Student: Which surface of the target does this binder cover?

Tutor: The target is the U6 snRNA-associated Sm-like protein LSm3. The binder, an 89-residue minibinder, lies along an exposed strand near its C-terminus and covers the neighboring helix, strands and loops. All structures and binding outcomes here are computed, not measured.

Student: The target sequence is: MAELRTIQLPIDLIKLALDEPVLVKLRGNRILKGKLHAYDEHLNMILGNVTESITSVSEDSSLTETKRNVDMLFVRGDGVILVSPSVAP

The starting binder is: GFSEEELAERLKEFAIKFIKKNFDFDEDFDIKDMKAKMEEDENGRLFFVLQVKNGEEAVFYFLFNPGKGRSFEEFFRELFEDDDPLYLQ

The two are predicted to dock like this:
């Protein structure tokens, strides 16, 4: 029986995004989109060409989105809620 | 607590909203199927993996990281509150 996948652990899904675009959701309504340069088993990650989006609620209940660009960002794994290896074309 | 079925349904609800909010192809995008599984890594950490399909092709993998010591209710509260800041109001 042929091996169906080289991916045997959930964290190995992130390997598919190595050197590719990835979306990372952090605590505090913080979304990162960037190129995945490196990761480890604790979801610590190094991202390049990052666009960071933060959504907050204003006093009148309207939503405010703040965006910034960062060339290189280290992401602490303990703050990661979600990783999406596929960024739609 | 949550049943596996209830958990999968909540993750699917999140994914639909998240895709429409964070990716720019929702006008022509049609989600045909979503599959969710709980997976465990070799360090005993639990992850939720959600595969989203458009037709027969998988177009997204979402790796959700609840973390240790956090209840599923706390994880979902953070997940939905971050994605929809008015969720708890």
């Amino acid at each position: 029986m042929a091996e169906l996948r080289t991916i045997q652990l959930p964290i190995d899904l992130i390997k598919l995004a190595l050197d590719e675009p990835v979306l990372v959701k952090l605590r505090g309504n913080r979304i990162l989109k960037g190129k995945l340069h490196a990761y480890d088993e604790h979801l610590n990650m190094i991202l390049g060409n990052v666009t960071e989006s933060i959504t907050s609620v204003s006093e009148d209940s309207s939503l405010t989105e703040t965006k910034r660009n960062v060339d290189m960002l280290f992401v602490r794994g303990d703050g990661v809620i979600l990783v999406s290896p596929s960024v739609a074309p | 607590g949550f049943s596996e079925e209830e958990l999968a349904e909540r993750l699917k609800e999140f994914a639909i909203k998240f895709i429409k909010k964070n990716f720019d192809f929702d006008e022509d995008f049609d989600i045909k199927d979503m599959k969710a599984k709980m997976e465990e890594d070799e360090n005993g950490r639990l992850f939720f993996v959600l595969q989203v399909k458009n037709g027969e092709e998988a177009v997204f993998y979402f790796l959700f990281n609840p973390g240790k010591g956090r209840s599923f209710e706390e994880f979902f509260r953070e997940l939905f509150e971050d994605d929809d800041p008015l969720y708890l109001q």

Each step makes substitutions in the reference, the best binder so far. First comes Asn65→Ser + Asp83→Gln. Binder Asn65 touches target Leu43 and hydrogen-bonds to the backbone at Val80 and Ile81; Asp83 grazes target Lys25 and Asn29. Would this variant outcompete the reference?

Tutor: No, it is predicted to lose badly, so both substitutions are dropped. No reliable pose emerges. Serine may be too short to replace asparagine's contacts, though either change could be responsible.

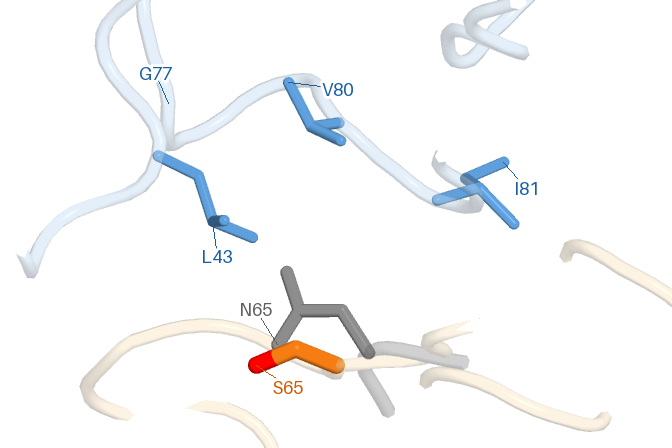
Asn65→Ser near target Leu43, Val80 and Ile81, with the old side chain gray, the new one orange and target residues blue. Here and below, any dashes link polar atoms that lie close in one sampled model; the text follows the consensus of the predictions, so the two can differ.

Student: Next is Glu42→Lys + Glu78→Thr + Leu79→Gly. Glu42 touches target Leu9 near the like-charged Glu41, Glu78 forms a salt bridge with target Arg27, and Leu79 rests on target Lys25. The predicted consequence?

Tutor: Decline, and a steep one. The placement is uncertain, but losing a salt bridge and putting flexible glycine in a helix could outweigh any relief of repulsion.

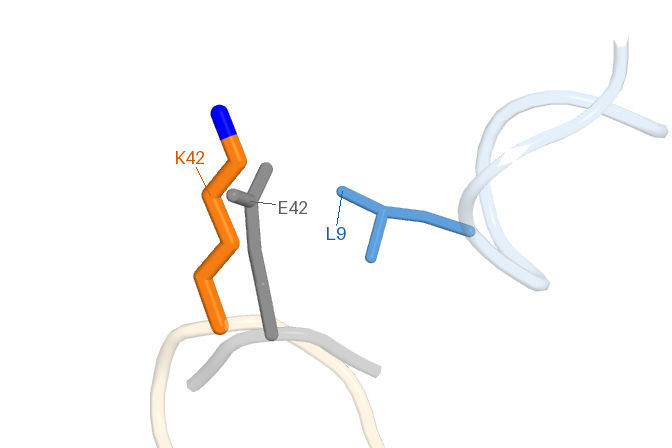
Glu42→Lys beside target Leu9.

Student: Take Phe14→Ile + Asp41→Ile + Pro85→Ile. Phe14 contacts target Lys25 and Leu82, Asp41 brushes target Leu9 and Pro10, and binder Pro85 meets target Val57. Is this variant worse at binding?

Tutor: Yes, it is predicted to be worse. Without a dependable pose, the cause stays open.

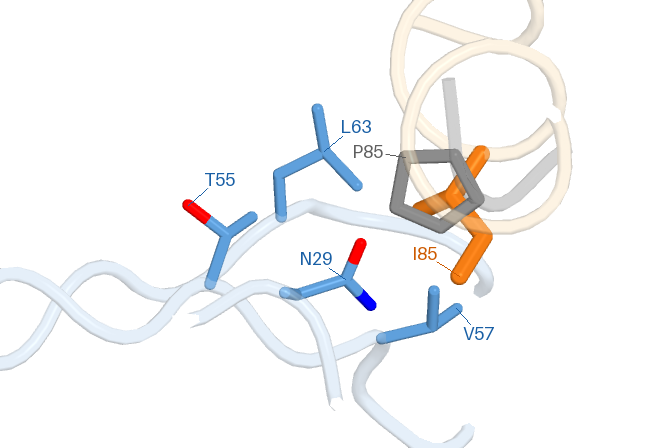
Pro85→Ile near target Asn29, Thr55, Val57 and Leu63, with the variant laid onto the earlier pose.

Student: In Glu39→Val + Phe47→Ile + Leu86→Ile, the first two residues lie against target Pro10, while Leu86 has no lasting contact. Does this weaken binding?

Tutor: Yes, greatly, in the prediction, and no clear pose forms. Shorter, branched side chains may cover the proline poorly.

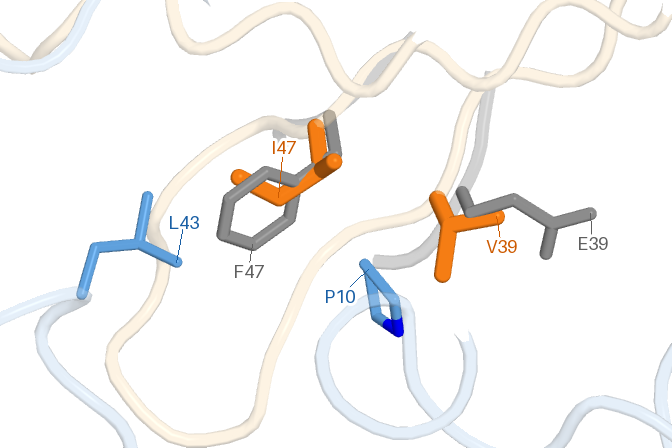
Glu39→Val + Phe47→Ile near target Pro10 and Leu43.

Student: Now Phe60→Leu + Phe64→Leu + Asp82→Pro. The phenylalanines touch target Ala88 and Leu82, respectively. Asp82 pairs with target Lys25 and hydrogen-bonds to Gly28 and Asn29. Is the binder less effective?

Tutor: No, it is predicted to be far more effective, and becomes the reference. Leu60 loses steady contact, Leu64 keeps target Leu82, and Pro82 sits against target Asn29, Val57 and Leu63. Binder Lys21 gains a hydrogen bond to target Thr55. Nonpolar packing may suit this patch better than aspartate's polar bonds, but no single substitution can be credited.

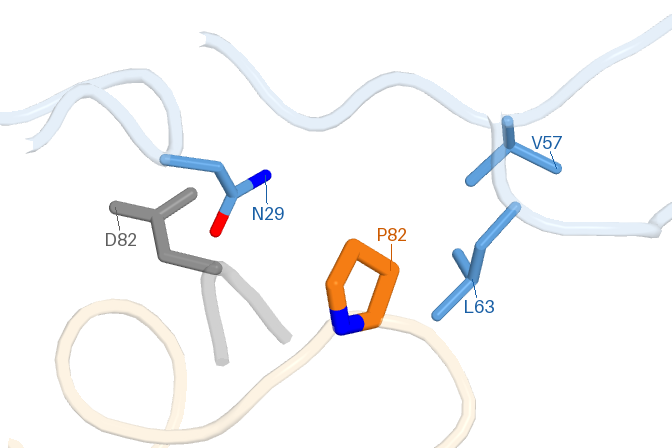
Asp82→Pro near target Asn29, Val57 and Leu63, with the old binder laid onto the new pose.

Student: Consider Phe23→Ile + Gly69→Tyr. Phe23 rests on target Leu23; Gly69 has no steady partner. Would this beat the new reference?

Tutor: No, it is expected to fall far behind. Ile23 moves to target Ser86 and Val87, and Tyr69 reaches target Arg27. Binder Phe18 loses target Ile31 and the Lys21 bond disappears, suggesting that the first helix sits less well.

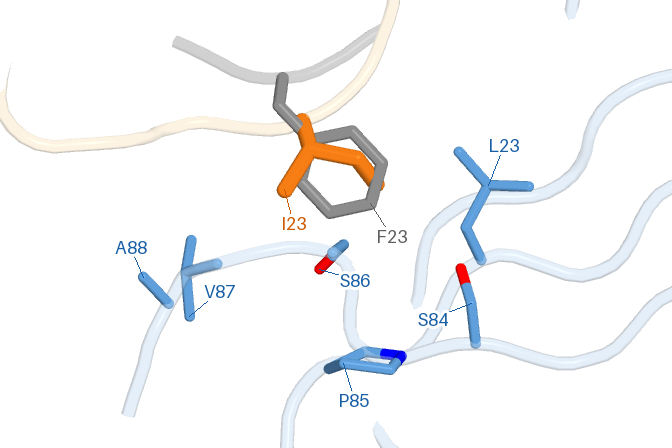
Phe23→Ile among target Leu23, Ser84, Pro85, Ser86 and Val87.

Student: Then Asn22→Tyr + Phe23→Ile + Glu81→Gly. Asn22's backbone bonds to target Lys33, Phe23 covers target Leu23, and Glu81 skims target Thr55 and Leu63. A verdict on the prediction?

Tutor: Decline, a large one, with no trustworthy pose. Ile23 recurs from the previous step, making it a suspect, though glycine could also loosen the second helix.

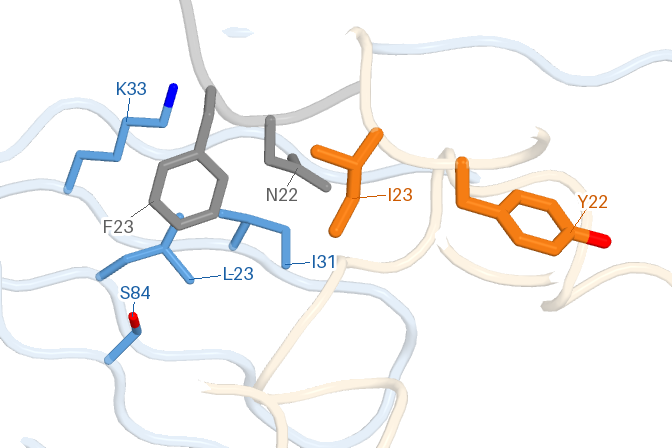
Asn22→Tyr + Phe23→Ile near target Leu23, Ile31 and Lys33, with the variant laid onto the earlier pose.

Student: With Phe18→Leu + Arg70→Tyr, Phe18 starts against target Leu23, Ile31 and Leu82, and Arg70 near the like-charged target Arg27. Is binding worse?

Tutor: Yes, much worse, as modelled. The pose is unresolved, but leucine may be too small to span that hydrophobic patch.

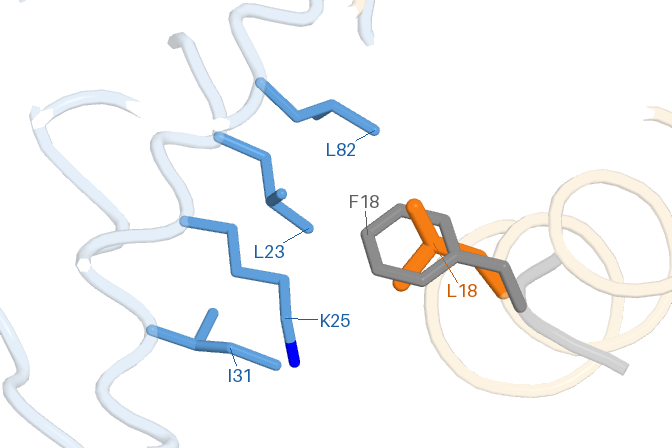
Phe18→Leu facing target Leu23, Lys25, Ile31 and Leu82.

Student: What about Phe62→Ile + Glu78→Asp? Phe62 covers target Leu82 and Ser84; Glu78 touches target Ile81 and pairs with Arg27. Does binding weaken?

Tutor: Yes, it is predicted to. Ile62 retains only target Leu82, and Asp78 loses the salt bridge. Both replacements probably lack reach.

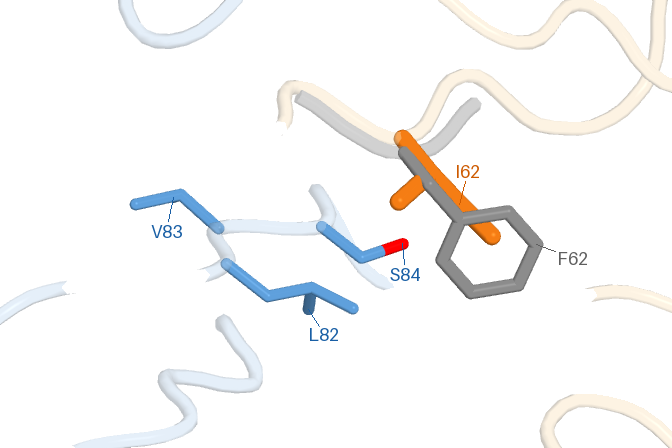
Phe62→Ile over target Leu82, Val83 and Ser84.

Student: Next, Tyr61→Met + Glu78→Leu + Pro82→Trp. Tyr61 contacts target Leu13, Pro85, Ala88 and Pro89, its backbone bonding to Ser84. Glu78 holds target Arg27, and Pro82 meets target Asn29, Val57 and Leu63. Less effective?

Tutor: Yes, far less, by prediction, and no pose is convincing. The variant gives up a broad ring and a charge while adding bulk; any of these could matter.

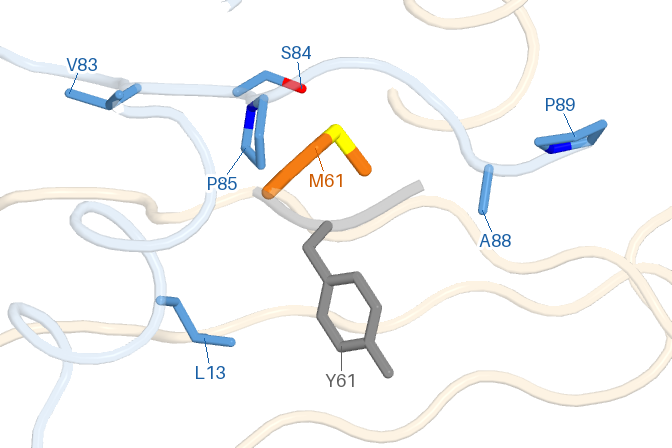
Tyr61→Met near target Leu13, Ser84, Pro85, Ala88 and Pro89.

Student: In Phe47→Tyr + Glu78→Met, Phe47 lies on target Pro10, and Glu78 on target Arg27 and Ile81. Would it outcompete the reference?

Tutor: No, it is predicted to lose heavily. Tyr47 keeps target Pro10 and adds Leu43. Met78 keeps both neighbors but cannot form a salt bridge, which hints that packing there is not enough.

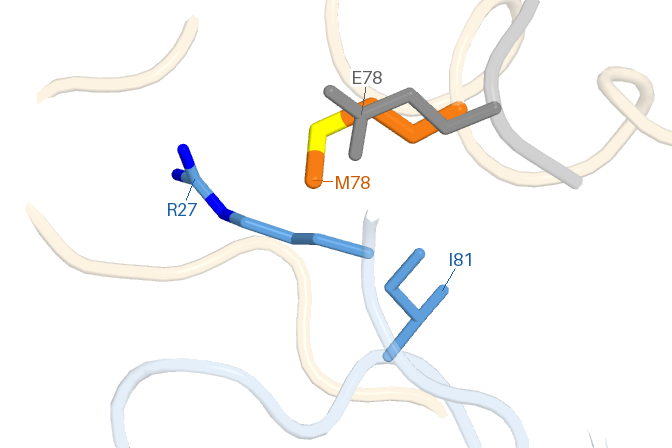
Glu78→Met beside target Arg27 and Ile81.

Student: Now Phe23→Lys + Val59→Ile. Phe23 sits on target Leu23, and Val59 hardly reaches target Ala88. Your forecast?

Tutor: Decline, predicted to be large. Lys23 hydrogen-bonds to target Ser84 and the Pro85 backbone, while Ile59 grazes target Val87. As with isoleucine at 23, the contact with target Leu23 goes and Phe18 loses target Ile31. New polar bonds apparently do not replace the ring.

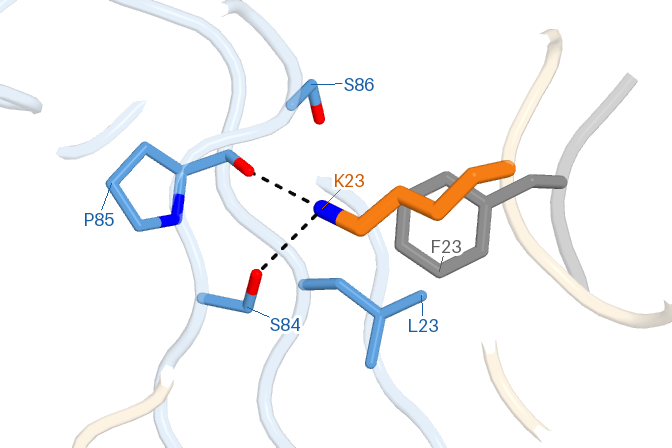
Phe23→Lys near target Leu23, Ser84, Pro85 and Ser86.

Student: Take Lys37→Asp + Leu63→Met. Lys37 lies near the like-charged target Arg5. Binder Leu63 touches target Pro10 and Ile14 and pairs backbones with Val83. Is this worse?

Tutor: Yes, computed binding is worse. Asp37 finds no steady partner, while Met63 keeps leucine's contacts and adds packing on target Leu43 and Val83. The contacts do not explain the loss.

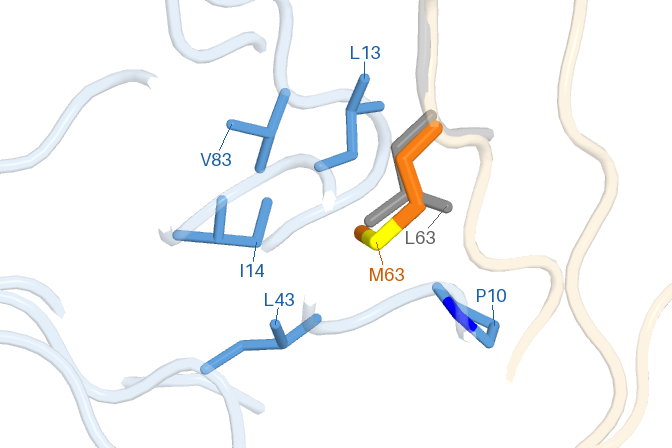
Leu63→Met among target Pro10, Leu13, Ile14, Leu43 and Val83.

Student: And Leu63→Ile + Asp83→Val? Binder Leu63 has those same contacts, and Asp83 now rests on the target's own Leu63. Does this weaken binding?

Tutor: Yes, in the prediction. Ile63 keeps target Ile14 and the backbone pairing but trades Pro10 for Leu13 and Pro85. Val83 only brushes target Val57, and binder Glu78 loses its packing. Leucine's particular shape may fit position 63 better than either alternative.

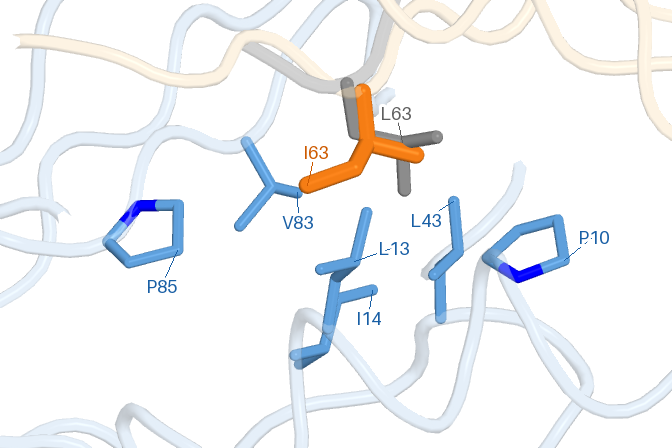
Leu63→Ile among target Pro10, Leu13, Ile14, Val83 and Pro85.

Student: Then Phe14→Gln + Glu78→Tyr. Phe14 touches target Leu82, and Glu78 pairs with target Arg27. Does the binder become less effective?

Tutor: Yes, it is expected to be much less effective. No firm pose results; losing a hydrophobic contact and the salt bridge are both plausible causes.

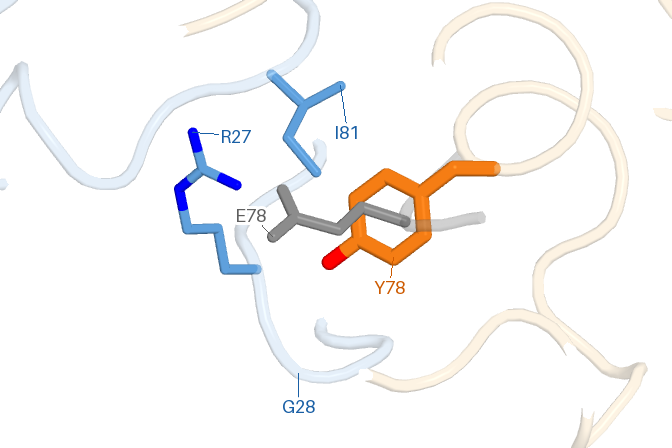
Glu78→Tyr near target Arg27, Gly28 and Ile81.

Student: Consider Lys37→Arg + Phe62→Tyr + Leu79→Gln. Lys37 is near target Arg5, Phe62 covers target Leu82 and Ser84, and Leu79 skims target Lys25, Ile81 and Leu82. Would it beat the reference?

Tutor: No, it is predicted to trail far behind, with its placement unclear. Polar groups at 62 and 79 may be costly to bury.

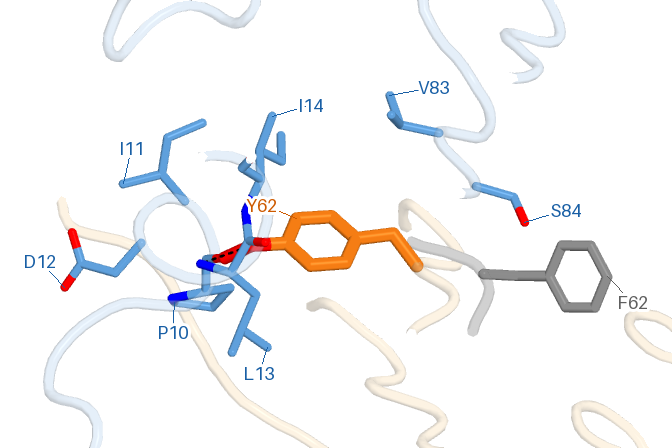
Phe62→Tyr with target Pro10, Leu13, Ile14, Val83 and Ser84.

Student: Now Asn22→Tyr + Asp83→Leu. Asn22's backbone bonds to target Lys33, and Asp83 touches target Leu63. The predicted consequence?

Tutor: Improvement, a large one, making this the reference. Tyr22 keeps the backbone bond and adds packing on target Ile31, while Leu83 only grazes target Leu63. Binder Leu79 settles on target Lys25, and Glu81 bonds to target Asn29 and touches Val57. The ring plausibly extends the hydrophobic cover, though Leu83 may contribute too. Tyr22's earlier poor showing may therefore reflect its companions.

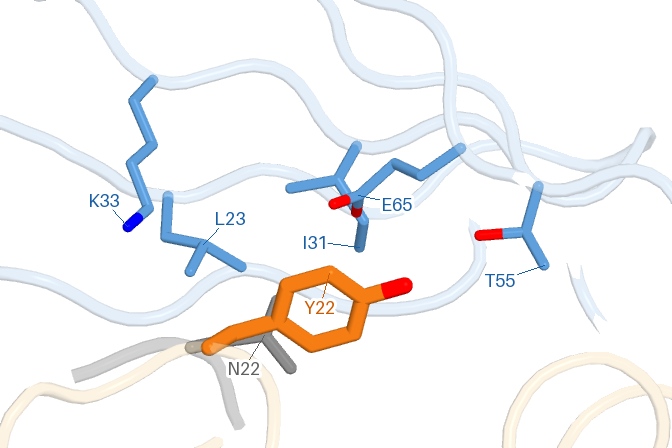
Asn22→Tyr near target Leu23, Ile31, Lys33 and Thr55.

Student: Next is Lys21→His + Glu78→Asp + Leu79→Tyr. These residues engage target Thr55, Arg27 and Lys25, respectively. Is binding worse?

Tutor: Yes, predicted to be far worse, with no credible pose. A hydrogen bond, a salt bridge and a packing contact are all at risk together.

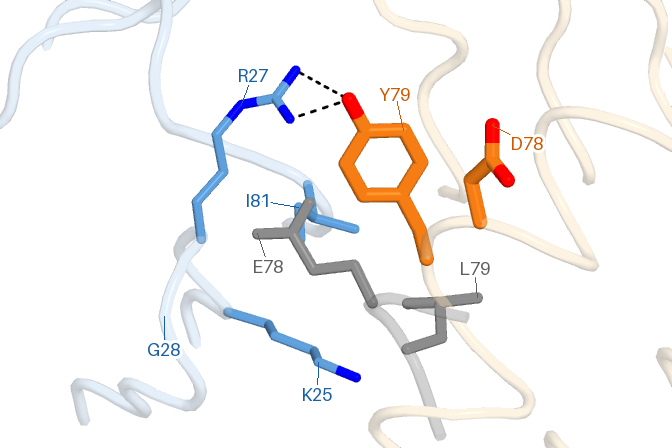
Leu79→Tyr + Glu78→Asp near target Lys25, Arg27, Gly28 and Ile81.

Student: What of Gln51→His + Glu78→Asp? Gln51 has no steady contact, and Glu78 pairs with target Arg27. Does this weaken binding?

Tutor: Yes, sharply, as modelled. His51 also finds no partner. Asp78 loses the salt bridge, and binder Lys21, Leu79 and Glu81 each lose a contact. Aspartate keeps the charge but is one carbon shorter, so reach is the likeliest explanation.

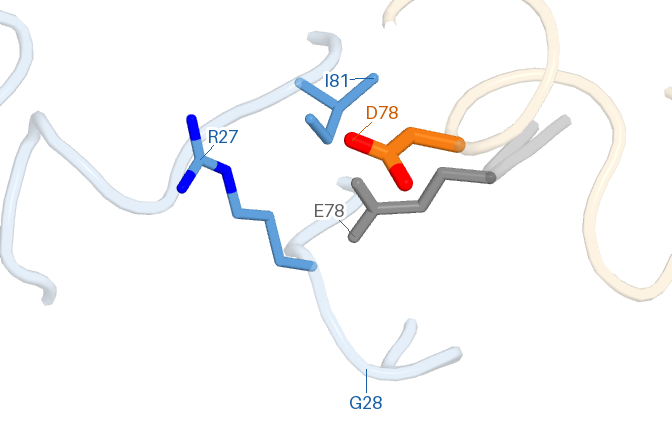
Glu78→Asp beside target Arg27, Gly28 and Ile81.

Student: Which design comes out best overall?

Tutor: The one carrying Asn22→Tyr + Phe60→Leu + Phe64→Leu + Asp82→Pro + Asp83→Leu. It is predicted to bind far better than the start, with a confidently modelled interface.

Its sequence is: GFSEEELAERLKEFAIKFIKKYFDFDEDFDIKDMKAKMEEDENGRLFFVLQVKNGEEAVLYFLLNPGKGRSFEEFFRELFEPLDPLYLQ

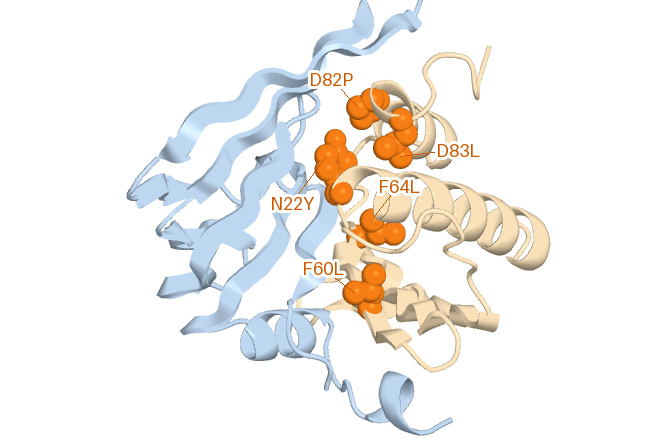
The final complex, with the target pale blue, the binder pale orange and side chains that differ from the start as orange spheres.

Student: So what does this target want from a binder?

Tutor: The predictions favor a strand whose backbone pairs with target Ile81 and Val83, through binder Asn65 and Leu63, flanked by hydrophobic packing. Binder Phe14, Phe18, Tyr22, Phe23, Phe62 and Leu64 cover the patch around target Leu23, Ile31 and Leu82. Phe47, Tyr61 and Leu63 cover target Pro10, Leu13 and Ile14. At the edge, they favor compact Pro82 against target Asn29, Lys21 bonding to target Thr55, and a glutamate at 78, long enough to reach target Arg27.

They disfavor shortening or neutralizing Glu78, replacing the rings at 14, 18, 23, 61 and 62, and reshaping binder Leu63, even when contacts are gained. Every step combines substitutions, so these preferences for single positions remain inferences.